A binder for this site on an energy transducer TonB family protein from Pseudomonadota faces two kinds of chemistry at once. Aliphatic and aromatic side chains offer a surface to bury, but they lie among charged residues and exposed loop backbone, whose hydrogen bonds to water must be replaced if they are covered. All structures and binding effects described here are computational predictions, not measurements.

The target sequence is: MVKIQIRLLVGLDGQVESVEILNNKIPDLGFKEEAVKAIKKMTFKPIIYQGQNIKMYFKKTVIFQY

The starting antibody Fv, numbered sequentially along each chain, is: VH: QVQLVQSGAEVKKPGSSVKVSCKASGGALVRGPLSWVRQAPGQGLEWMGWIVSFLGKKNYAQKFQGRVIITADESSNTAYMELNSLKSEDTAVYYCAKWGLDPVSDDDDNFIAAFDIWGQGTMVTVSS VL: DIVLTQTPLSLPVSLGDQASISCRSSQSLLDSDGDDFLHWYLQKPGQSPKLLIYKVSNRYSGVPDRFSGSGSGTDFTLKISRVEAEDLGVYFCSQWDSSGRVTFGAGTKLELK

Structure prediction before any mutation:
């Protein structure tokens, strides 16, 4: 089991605008790339605060079982 | 008991190809990270490449790019290394090896990134 | 590719001696996360290599505490505090670079005087 911890930025339209890997103690065997691809395919409802769309950071964990 | 069991020794002519198998058992799966490493007689270790078949990812050492093909058959839990256009310099013991996580750590940061399980080796002799 | 240079290539010892093996990298092994992916293996005659130390200083399961690893960046050391007969063989350092490529040192043969 490999766990990739990610911080993502959800933009004004609910799309993922950026992805940052938080736990980088894994050599580049493709897990990081596949985690980023999976996160970038996600969409969110626009986040509304005081009547206006805002951007917000979220944390997610992507798990690979093999 | 986790094991990697390789196919038997082979004698090949220059210009031919060899395909060495590596069967995992005891809970190990070839779909996870797996590497091939060779050792010429009396010499050191030489990494050839790795596969992570469940991600569809491979990486080959530059020296072997274009001559080596590493594959995995998840249904038989068997990995393969094929080396083409054999030369006498390819005479070596060929190892498959897997890497894993530190078994005593509960943290997400416990990745070993080292070969902790090795096959018994397959001698390939290329004679002209 | 990253080159690992081991010294000495041959290390004659008496049982009970301390032993020290050096591995020097052509480039710093610190990745963007501050980790060194530098490992040590022992290969006994007629056997496959076996993992001793991973990520510079972590002893693999079942490895006696007389083995220790140290170093950072480009200079790494494996030490054996009291050599026993079962410790004889060839020691290899190895590294994983940020691109997932692997290299090995040429090996150090630990042998009786």

In the starting model, heavy-chain CDR-H1 and CDR-H2 cover target Leu29, Phe31, Phe64 and Tyr66, while heavy-chain Lys57 pairs with target Glu33 and Glu34 on a helix. CDR-H3 and light-chain CDR-L1 meet the target loop around Lys25.

## Variant 1

Heavy-chain W50V is combined with light-chain D33N, W96M and G100N. Both tryptophans rest against target Leu29, and the glycine grazes target Asp28. The aspartate touches target Asn24, hydrogen-bonds to the Lys25 backbone and forms a salt bridge with Lys32.

The model predicts impaired binding to the target. No reliable pose emerges, although shrinking two aromatic side chains may leave target Leu29 poorly covered.

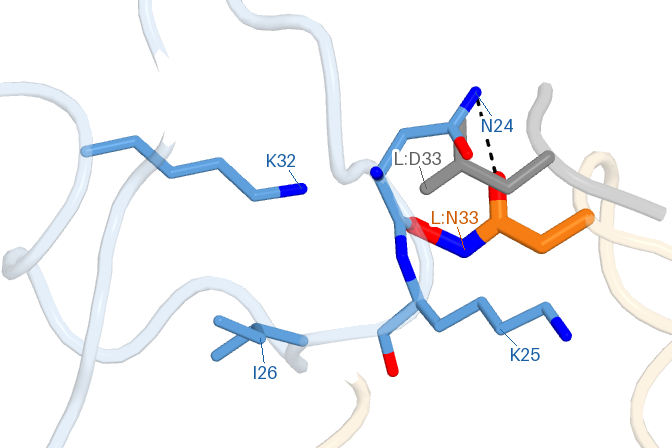
Light-chain D33N is shown with the old side chain in gray, the new one in orange, and target Asn24, Lys25, Ile26 and Lys32 in blue. Throughout, dashed lines are the polar contacts of just the one model drawn; the discussion ignores those that don't recur across predictions.

## Variant 2

Heavy-chain P33L, D108L and D109E accompany light-chain D33Y, which replaces the partner of target Lys32. The proline contacts target Leu29, Phe31 and Tyr66. Heavy-chain Asp108 bonds with target Lys3 and Gln5, and its neighbour Asp109 lies against target Lys25.

The net prediction is poorer binding. The new contacts are uncertain, but removing two salt-bridging carboxylates is a plausible cost.

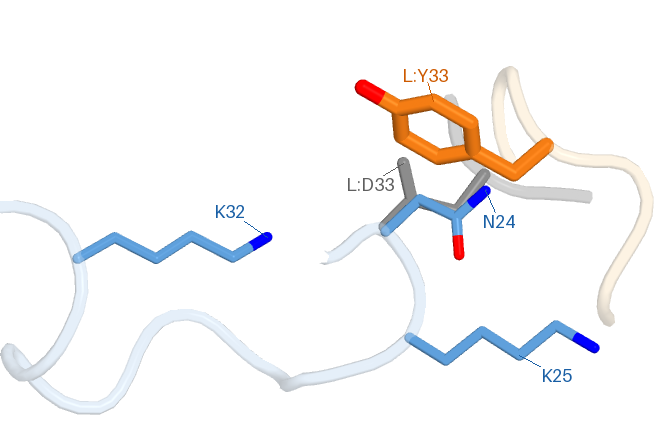
Light-chain D33Y appears beside target Asn24, Lys25 and Lys32.

## Variant 3

Heavy-chain W50F alone changes a CDR-H2 ring that lies against target Leu29.

Once it is introduced, the antibody is predicted to bind neither more tightly nor more weakly. Phenylalanine keeps the contact, so a smaller ring seems sufficient, although heavy-chain Lys57 loses target Glu34 and heavy-chain Ala113 loses target Pro27. The substitution is not retained.

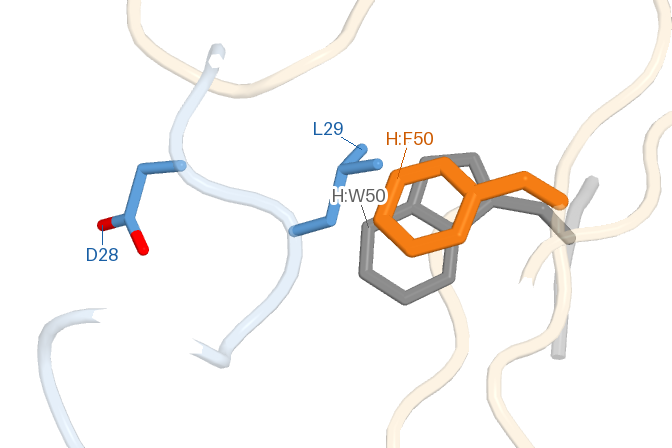
Heavy-chain W50F is shown with target Asp28 and Leu29.

## Variant 4

Heavy-chain R31H joins light-chain D35S, F37Y and S98F. The arginine hydrogen-bonds to the backbone of target Gln65 and touches Tyr66. The aspartate meets target Lys25, the phenylalanine spans target Lys25 to Pro27, and the serine just reaches target Asp28.

With these substitutions, the modelled antibody appears to bind less tightly. It cannot be placed with confidence, so no particular contact explains the decline.

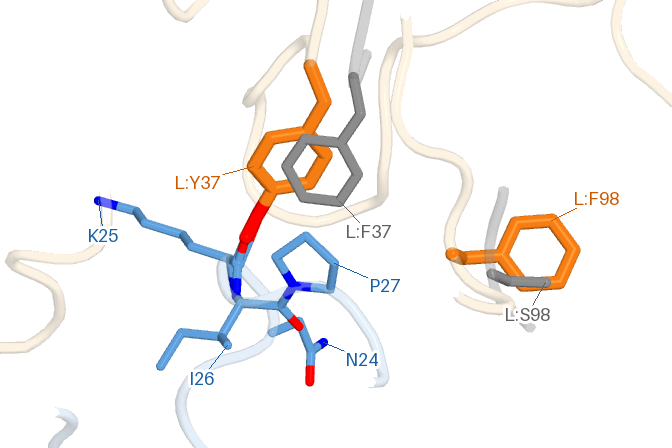
Light-chain F37Y and S98F appear with target Asn24, Lys25, Ile26 and Pro27.

## Variant 5

Heavy-chain L29V, R31H and V52E come with light-chain G100H. The leucine skims target Tyr66, the arginine holds target Gln65 and Tyr66, the valine contacts target Leu29, and the glycine grazes target Asp28.

Applied to the best design so far, still the starting one, this set is predicted to disfavor binding. There is no dependable pose, though a carboxylate beside target Leu29 could be costly to bury.

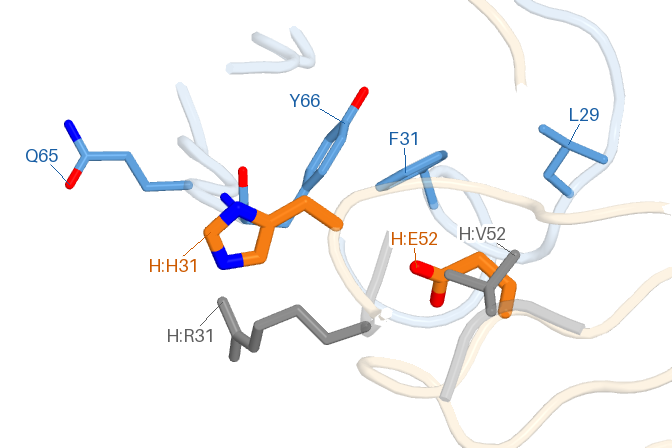
Heavy-chain R31H and V52E are laid onto the earlier design's pose, beside target Leu29, Phe31, Gln65 and Tyr66.

## Variant 6

Heavy-chain G100N adds a side chain at a CDR-H3 position with no persistent target contact.

With it, the computed association seems to improve, and the substitution is carried forward. The asparagine makes no stable contact either, but heavy-chain Leu101 now reaches target Val2, and heavy-chain Asp102 bonds to the backbone of target Met1. Heavy-chain Lys57 shifts its packing from target Glu34 to Gly30, while heavy-chain Phe111 and Ala113 release target Pro27. Replacing a flexible glycine probably helps indirectly, by reshaping the loop.

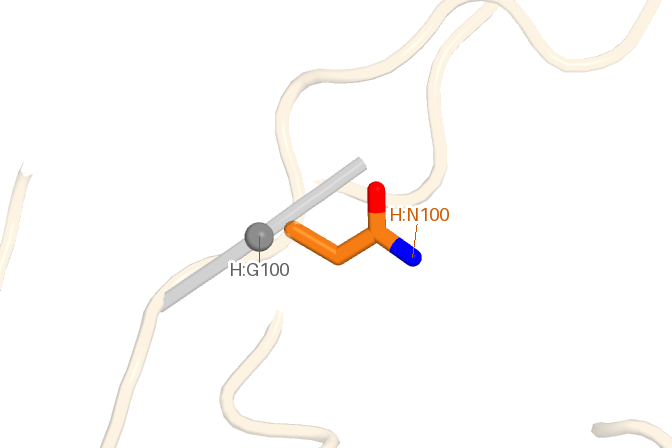
Heavy-chain G100N is shown with no target residue near enough to draw.

## Variant 7

Heavy-chain L29I and P33Y alter CDR-H1. The leucine now rests on target Tyr66, and the proline on target Leu29, Phe31 and Tyr66.

The model indicates impaired binding and offers no trustworthy pose. Tyrosine may be too bulky for the space that proline fills, although its effect is not isolated.

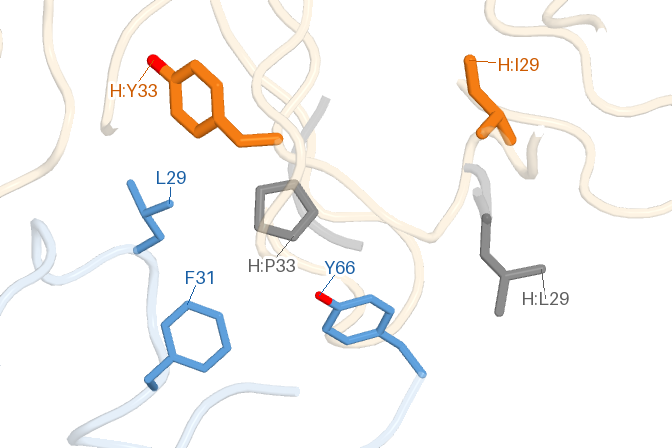
Heavy-chain P33Y and L29I appear with target Leu29, Phe31 and Tyr66.

## Variant 8

Light-chain D33N is made alone. In the best design so far, this aspartate simply lies against target Lys25.

On balance, predicted binding is unaffected, and the aspartate stays. Asparagine keeps the same contact, and light-chain Trp96 regains target Leu29. The negative charge therefore seems dispensable in this setting.

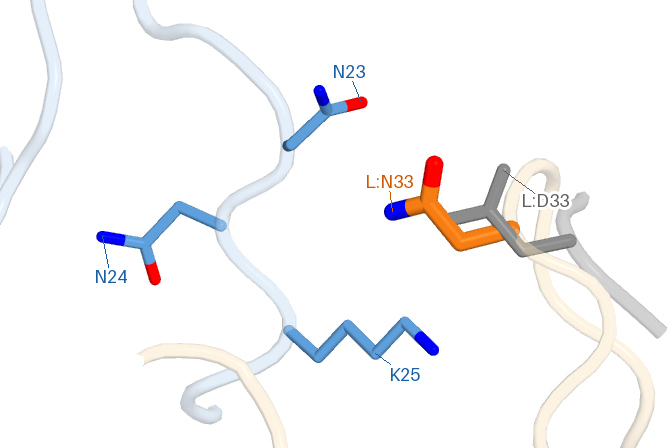
Light-chain D33N is shown with target Asn23, Asn24 and Lys25.

## Variant 9

Heavy-chain F54I and F111Y are combined with light-chain D36T and W96F. Heavy-chain Phe54 contacts target Phe31, Phe64 and Tyr66, and heavy-chain Phe111 contacts target Lys25 and Ile26. The tryptophan meets target Pro27, while the aspartate has no lasting contact.

Once these are introduced, the antibody becomes a tighter binder in the prediction, and all four are kept. Isoleucine and tyrosine preserve the earlier packing, and the tyrosine adds a hydrogen bond to the backbone of target Lys3. Light-chain Phe96 spans target Pro27, Asp28 and Leu29. Elsewhere, heavy-chain Val52 gains target Phe31, although light-chain Ser98 loses a backbone bond to target Asp28. Smaller hydrophobic side chains may allow a closer fit, but no single substitution can be credited.

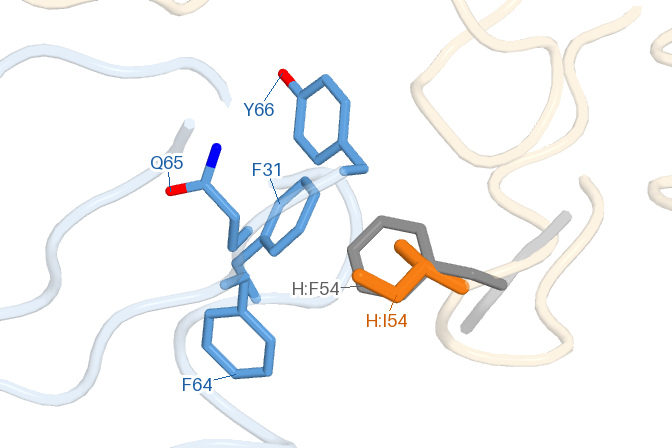
Heavy-chain F54I appears with target Phe31, Phe64, Gln65 and Tyr66.

## Variant 10

Heavy-chain P33T accompanies light-chain D33N and G100A. The proline touches target Leu29, Phe31 and Tyr66, the aspartate again pairs with target Lys32, and the glycine brushes target Asp28.

With this set, the antibody is expected to bind less tightly. The asparagine bonds to target Asn24 and the alanine reaches target Leu29, but threonine keeps only Leu29 of the proline's partners. Heavy-chain Arg31 also loses its bond to target Gln65, and light-chain Phe37 leaves target Lys25 and Ile26. Loosening of CDR-H1 is a likely contributor.

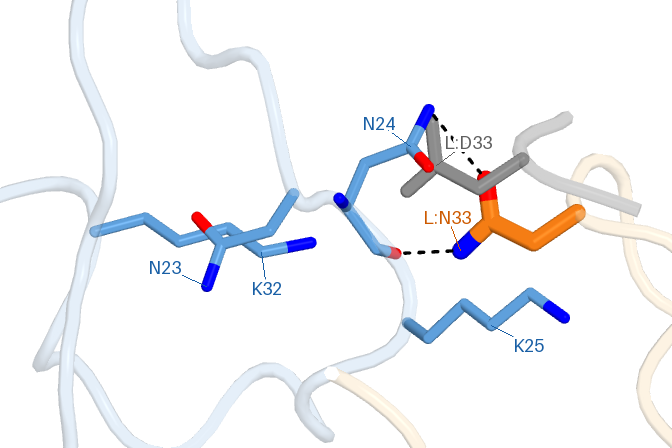
Light-chain D33N is shown with target Asn23, Asn24, Lys25 and Lys32.

## Variant 11

Heavy-chain L29K and Y111G join the light-chain reversion F96W. The leucine contacts target Tyr66, the tyrosine engages target Lys3, Lys25 and Ile26, and the phenylalanine covers target Pro27 to Leu29.

Applied to the best design so far, the combination is computed to be neutral for binding and is not adopted. Lysine still touches target Tyr66, tryptophan keeps target Pro27 and Leu29, and glycine loses the tyrosine's contacts. Either that ring contributes little or other changes compensate, perhaps the new contact of heavy-chain Pro103 with target Lys3.

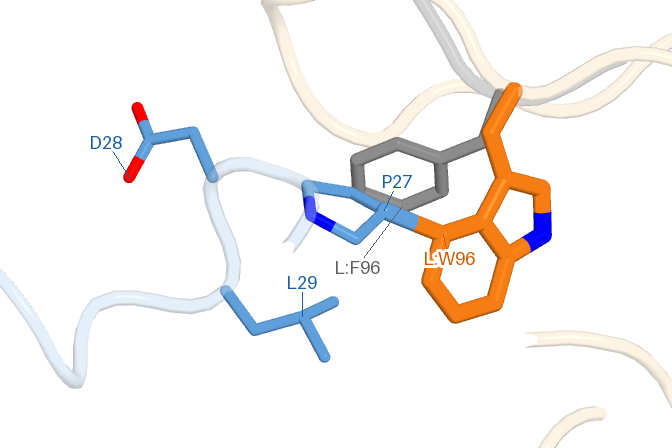
Light-chain F96W appears with target Pro27, Asp28 and Leu29.

## Variant 12

Heavy-chain L29R and G32R come with light-chain D33S. The leucine lies against target Tyr66, which the glycine only grazes, and the aspartate pairs with target Lys32.

With these changes, the modelled association seems to deteriorate. Heavy-chain Arg32 takes up contact with target Tyr66, which heavy-chain Arg29 scarcely reaches, and the serine bonds to the backbone of target Asn24. Heavy-chain Arg31 again loses its bond to target Gln65, suggesting that added bulk and charge disturb CDR-H1.

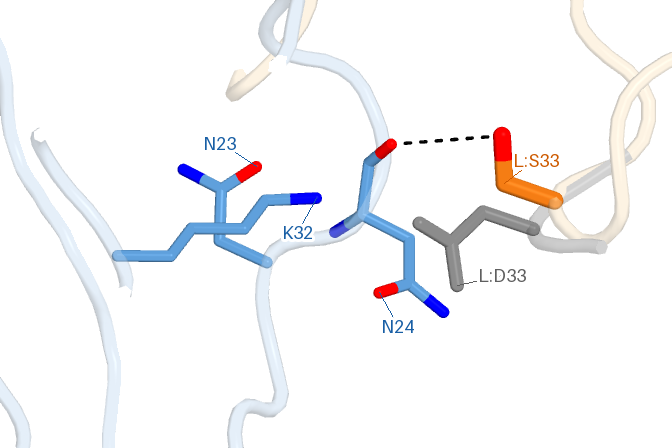
Light-chain D33S is shown with target Asn23, Asn24 and Lys32.

## Variant 13

Heavy-chain Y111E is paired with light-chain F96Y. The outgoing tyrosine engages target Lys3, Lys25 and Ile26, and the phenylalanine covers target Pro27 to Leu29.

The calculation points to impaired binding. Light-chain Tyr96 keeps that packing and adds a bond to the backbone of target Asp28, whereas the glutamate retains only target Ile26. Since glycine at this position is tolerated in variant 11, the cost may come from desolvating the new carboxylate or hydroxyl more than from losing the ring.

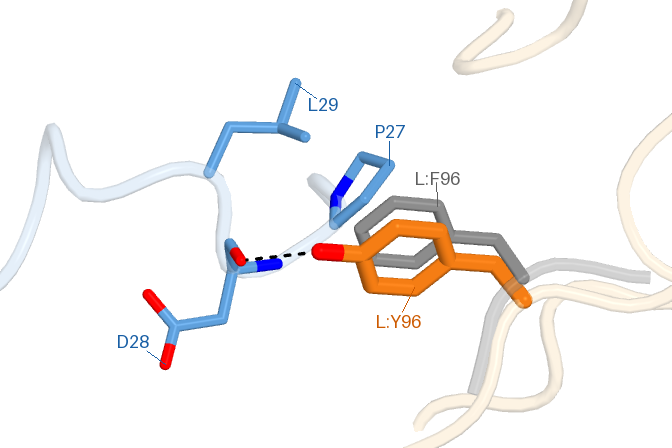
Light-chain F96Y appears with target Pro27, Asp28 and Leu29.

## Variant 14

Heavy-chain L29S and light-chain D33N replace the leucine on target Tyr66 and the aspartate paired with target Lys32.

The overall prediction is improved binding, and both are carried forward. Serine makes only glancing contact with target Tyr66, while asparagine trades the salt bridge for packing and hydrogen bonds with target Asn24, at both side chain and backbone. These bonds may help, but D33N alone is neutral in variant 8, so the gain could depend on the serine or on the substitutions adopted since.

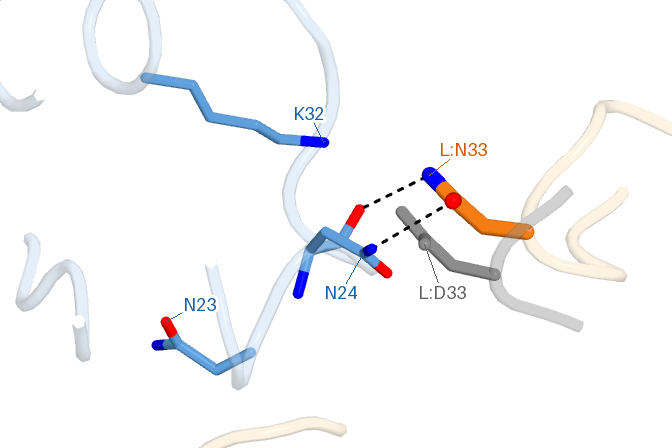
Light-chain D33N is shown with target Asn23, Asn24 and Lys32.

## Variant 15

Heavy-chain W99M and D102E accompany light-chain D35N. The tryptophan contacts target Leu29, heavy-chain Asp102 just reaches target Met1, and light-chain Asp35 rests on target Lys25.

Once these are introduced, the antibody is predicted to become a tighter binder, and all three are kept. Methionine only brushes target Pro27 and Leu29. The glutamate bonds to the backbone of target Met1, and the asparagine adds a backbone bond to target Lys25. Longer reach and a new amide donor plausibly outweigh the lost packing, though their shares cannot be separated.

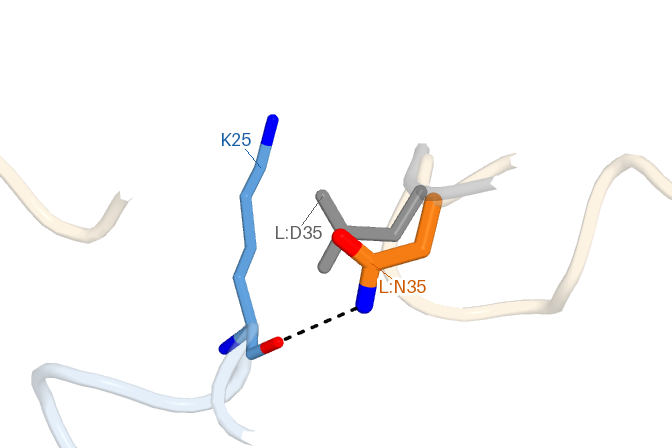
Light-chain D35N appears beside target Lys25.

## The resulting design

Variant 15 is the best design overall, with predicted binding far better than at the start. It carries heavy-chain L29S, F54I, W99M, G100N, D102E and F111Y, and light-chain D33N, D35N, D36T and W96F.

Its sequence is: VH: QVQLVQSGAEVKKPGSSVKVSCKASGGASVRGPLSWVRQAPGQGLEWMGWIVSILGKKNYAQKFQGRVIITADESSNTAYMELNSLKSEDTAVYYCAKMNLEPVSDDDDNYIAAFDIWGQGTMVTVSS VL: DIVLTQTPLSLPVSLGDQASISCRSSQSLLDSNGNTFLHWYLQKPGQSPKLLIYKVSNRYSGVPDRFSGSGSGTDFTLKISRVEAEDLGVYFCSQFDSSGRVTFGAGTKLELK

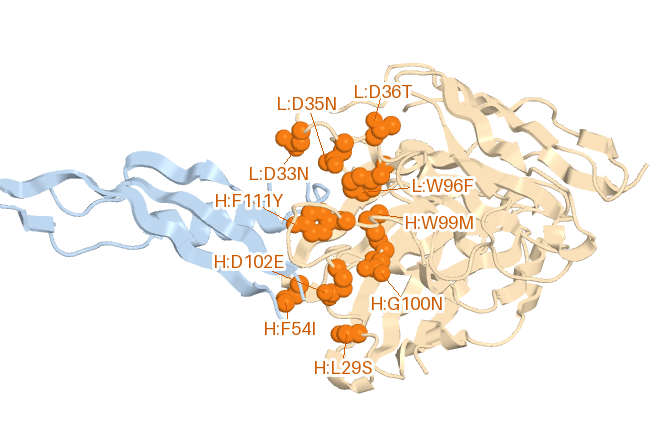
The final complex shows the target in pale blue and the binder in pale orange, with side chains that differ from the start as orange spheres.

Over target Leu29, Phe31, Phe64 and Tyr66, the predictions favor compact nonpolar side chains: heavy-chain Pro33, Val52, Ile54, Leu55 and Leu101. Aromatic rings at heavy-chain position 50 and light-chain positions 37 and 96 complete the cover of target Leu29 and Pro27.

Around this patch, they favor polar groups that reach the target backbone: heavy-chain Arg31 to Gln65, Glu102 to Met1 and Asp109 to Asn24 and Lys25, with light-chain Asn33 and Asn35 on the same loop. Heavy-chain Lys57 complements target Glu33 and Glu34, and heavy-chain Tyr111 lies along target Lys25 and Ile26, now bonding to Asn23. Heavy-chain Asn100, the only predicted gain traced to a single substitution, appears to act through loop shape.

The predictions argue against replacing heavy-chain Pro33, disturbing the backbone bond of heavy-chain Arg31, removing the rings at heavy-chain position 50 and light-chain position 96 together, or placing carboxylates at heavy-chain positions 52 and 111. Each of these cautions is inferred from variants with several substitutions.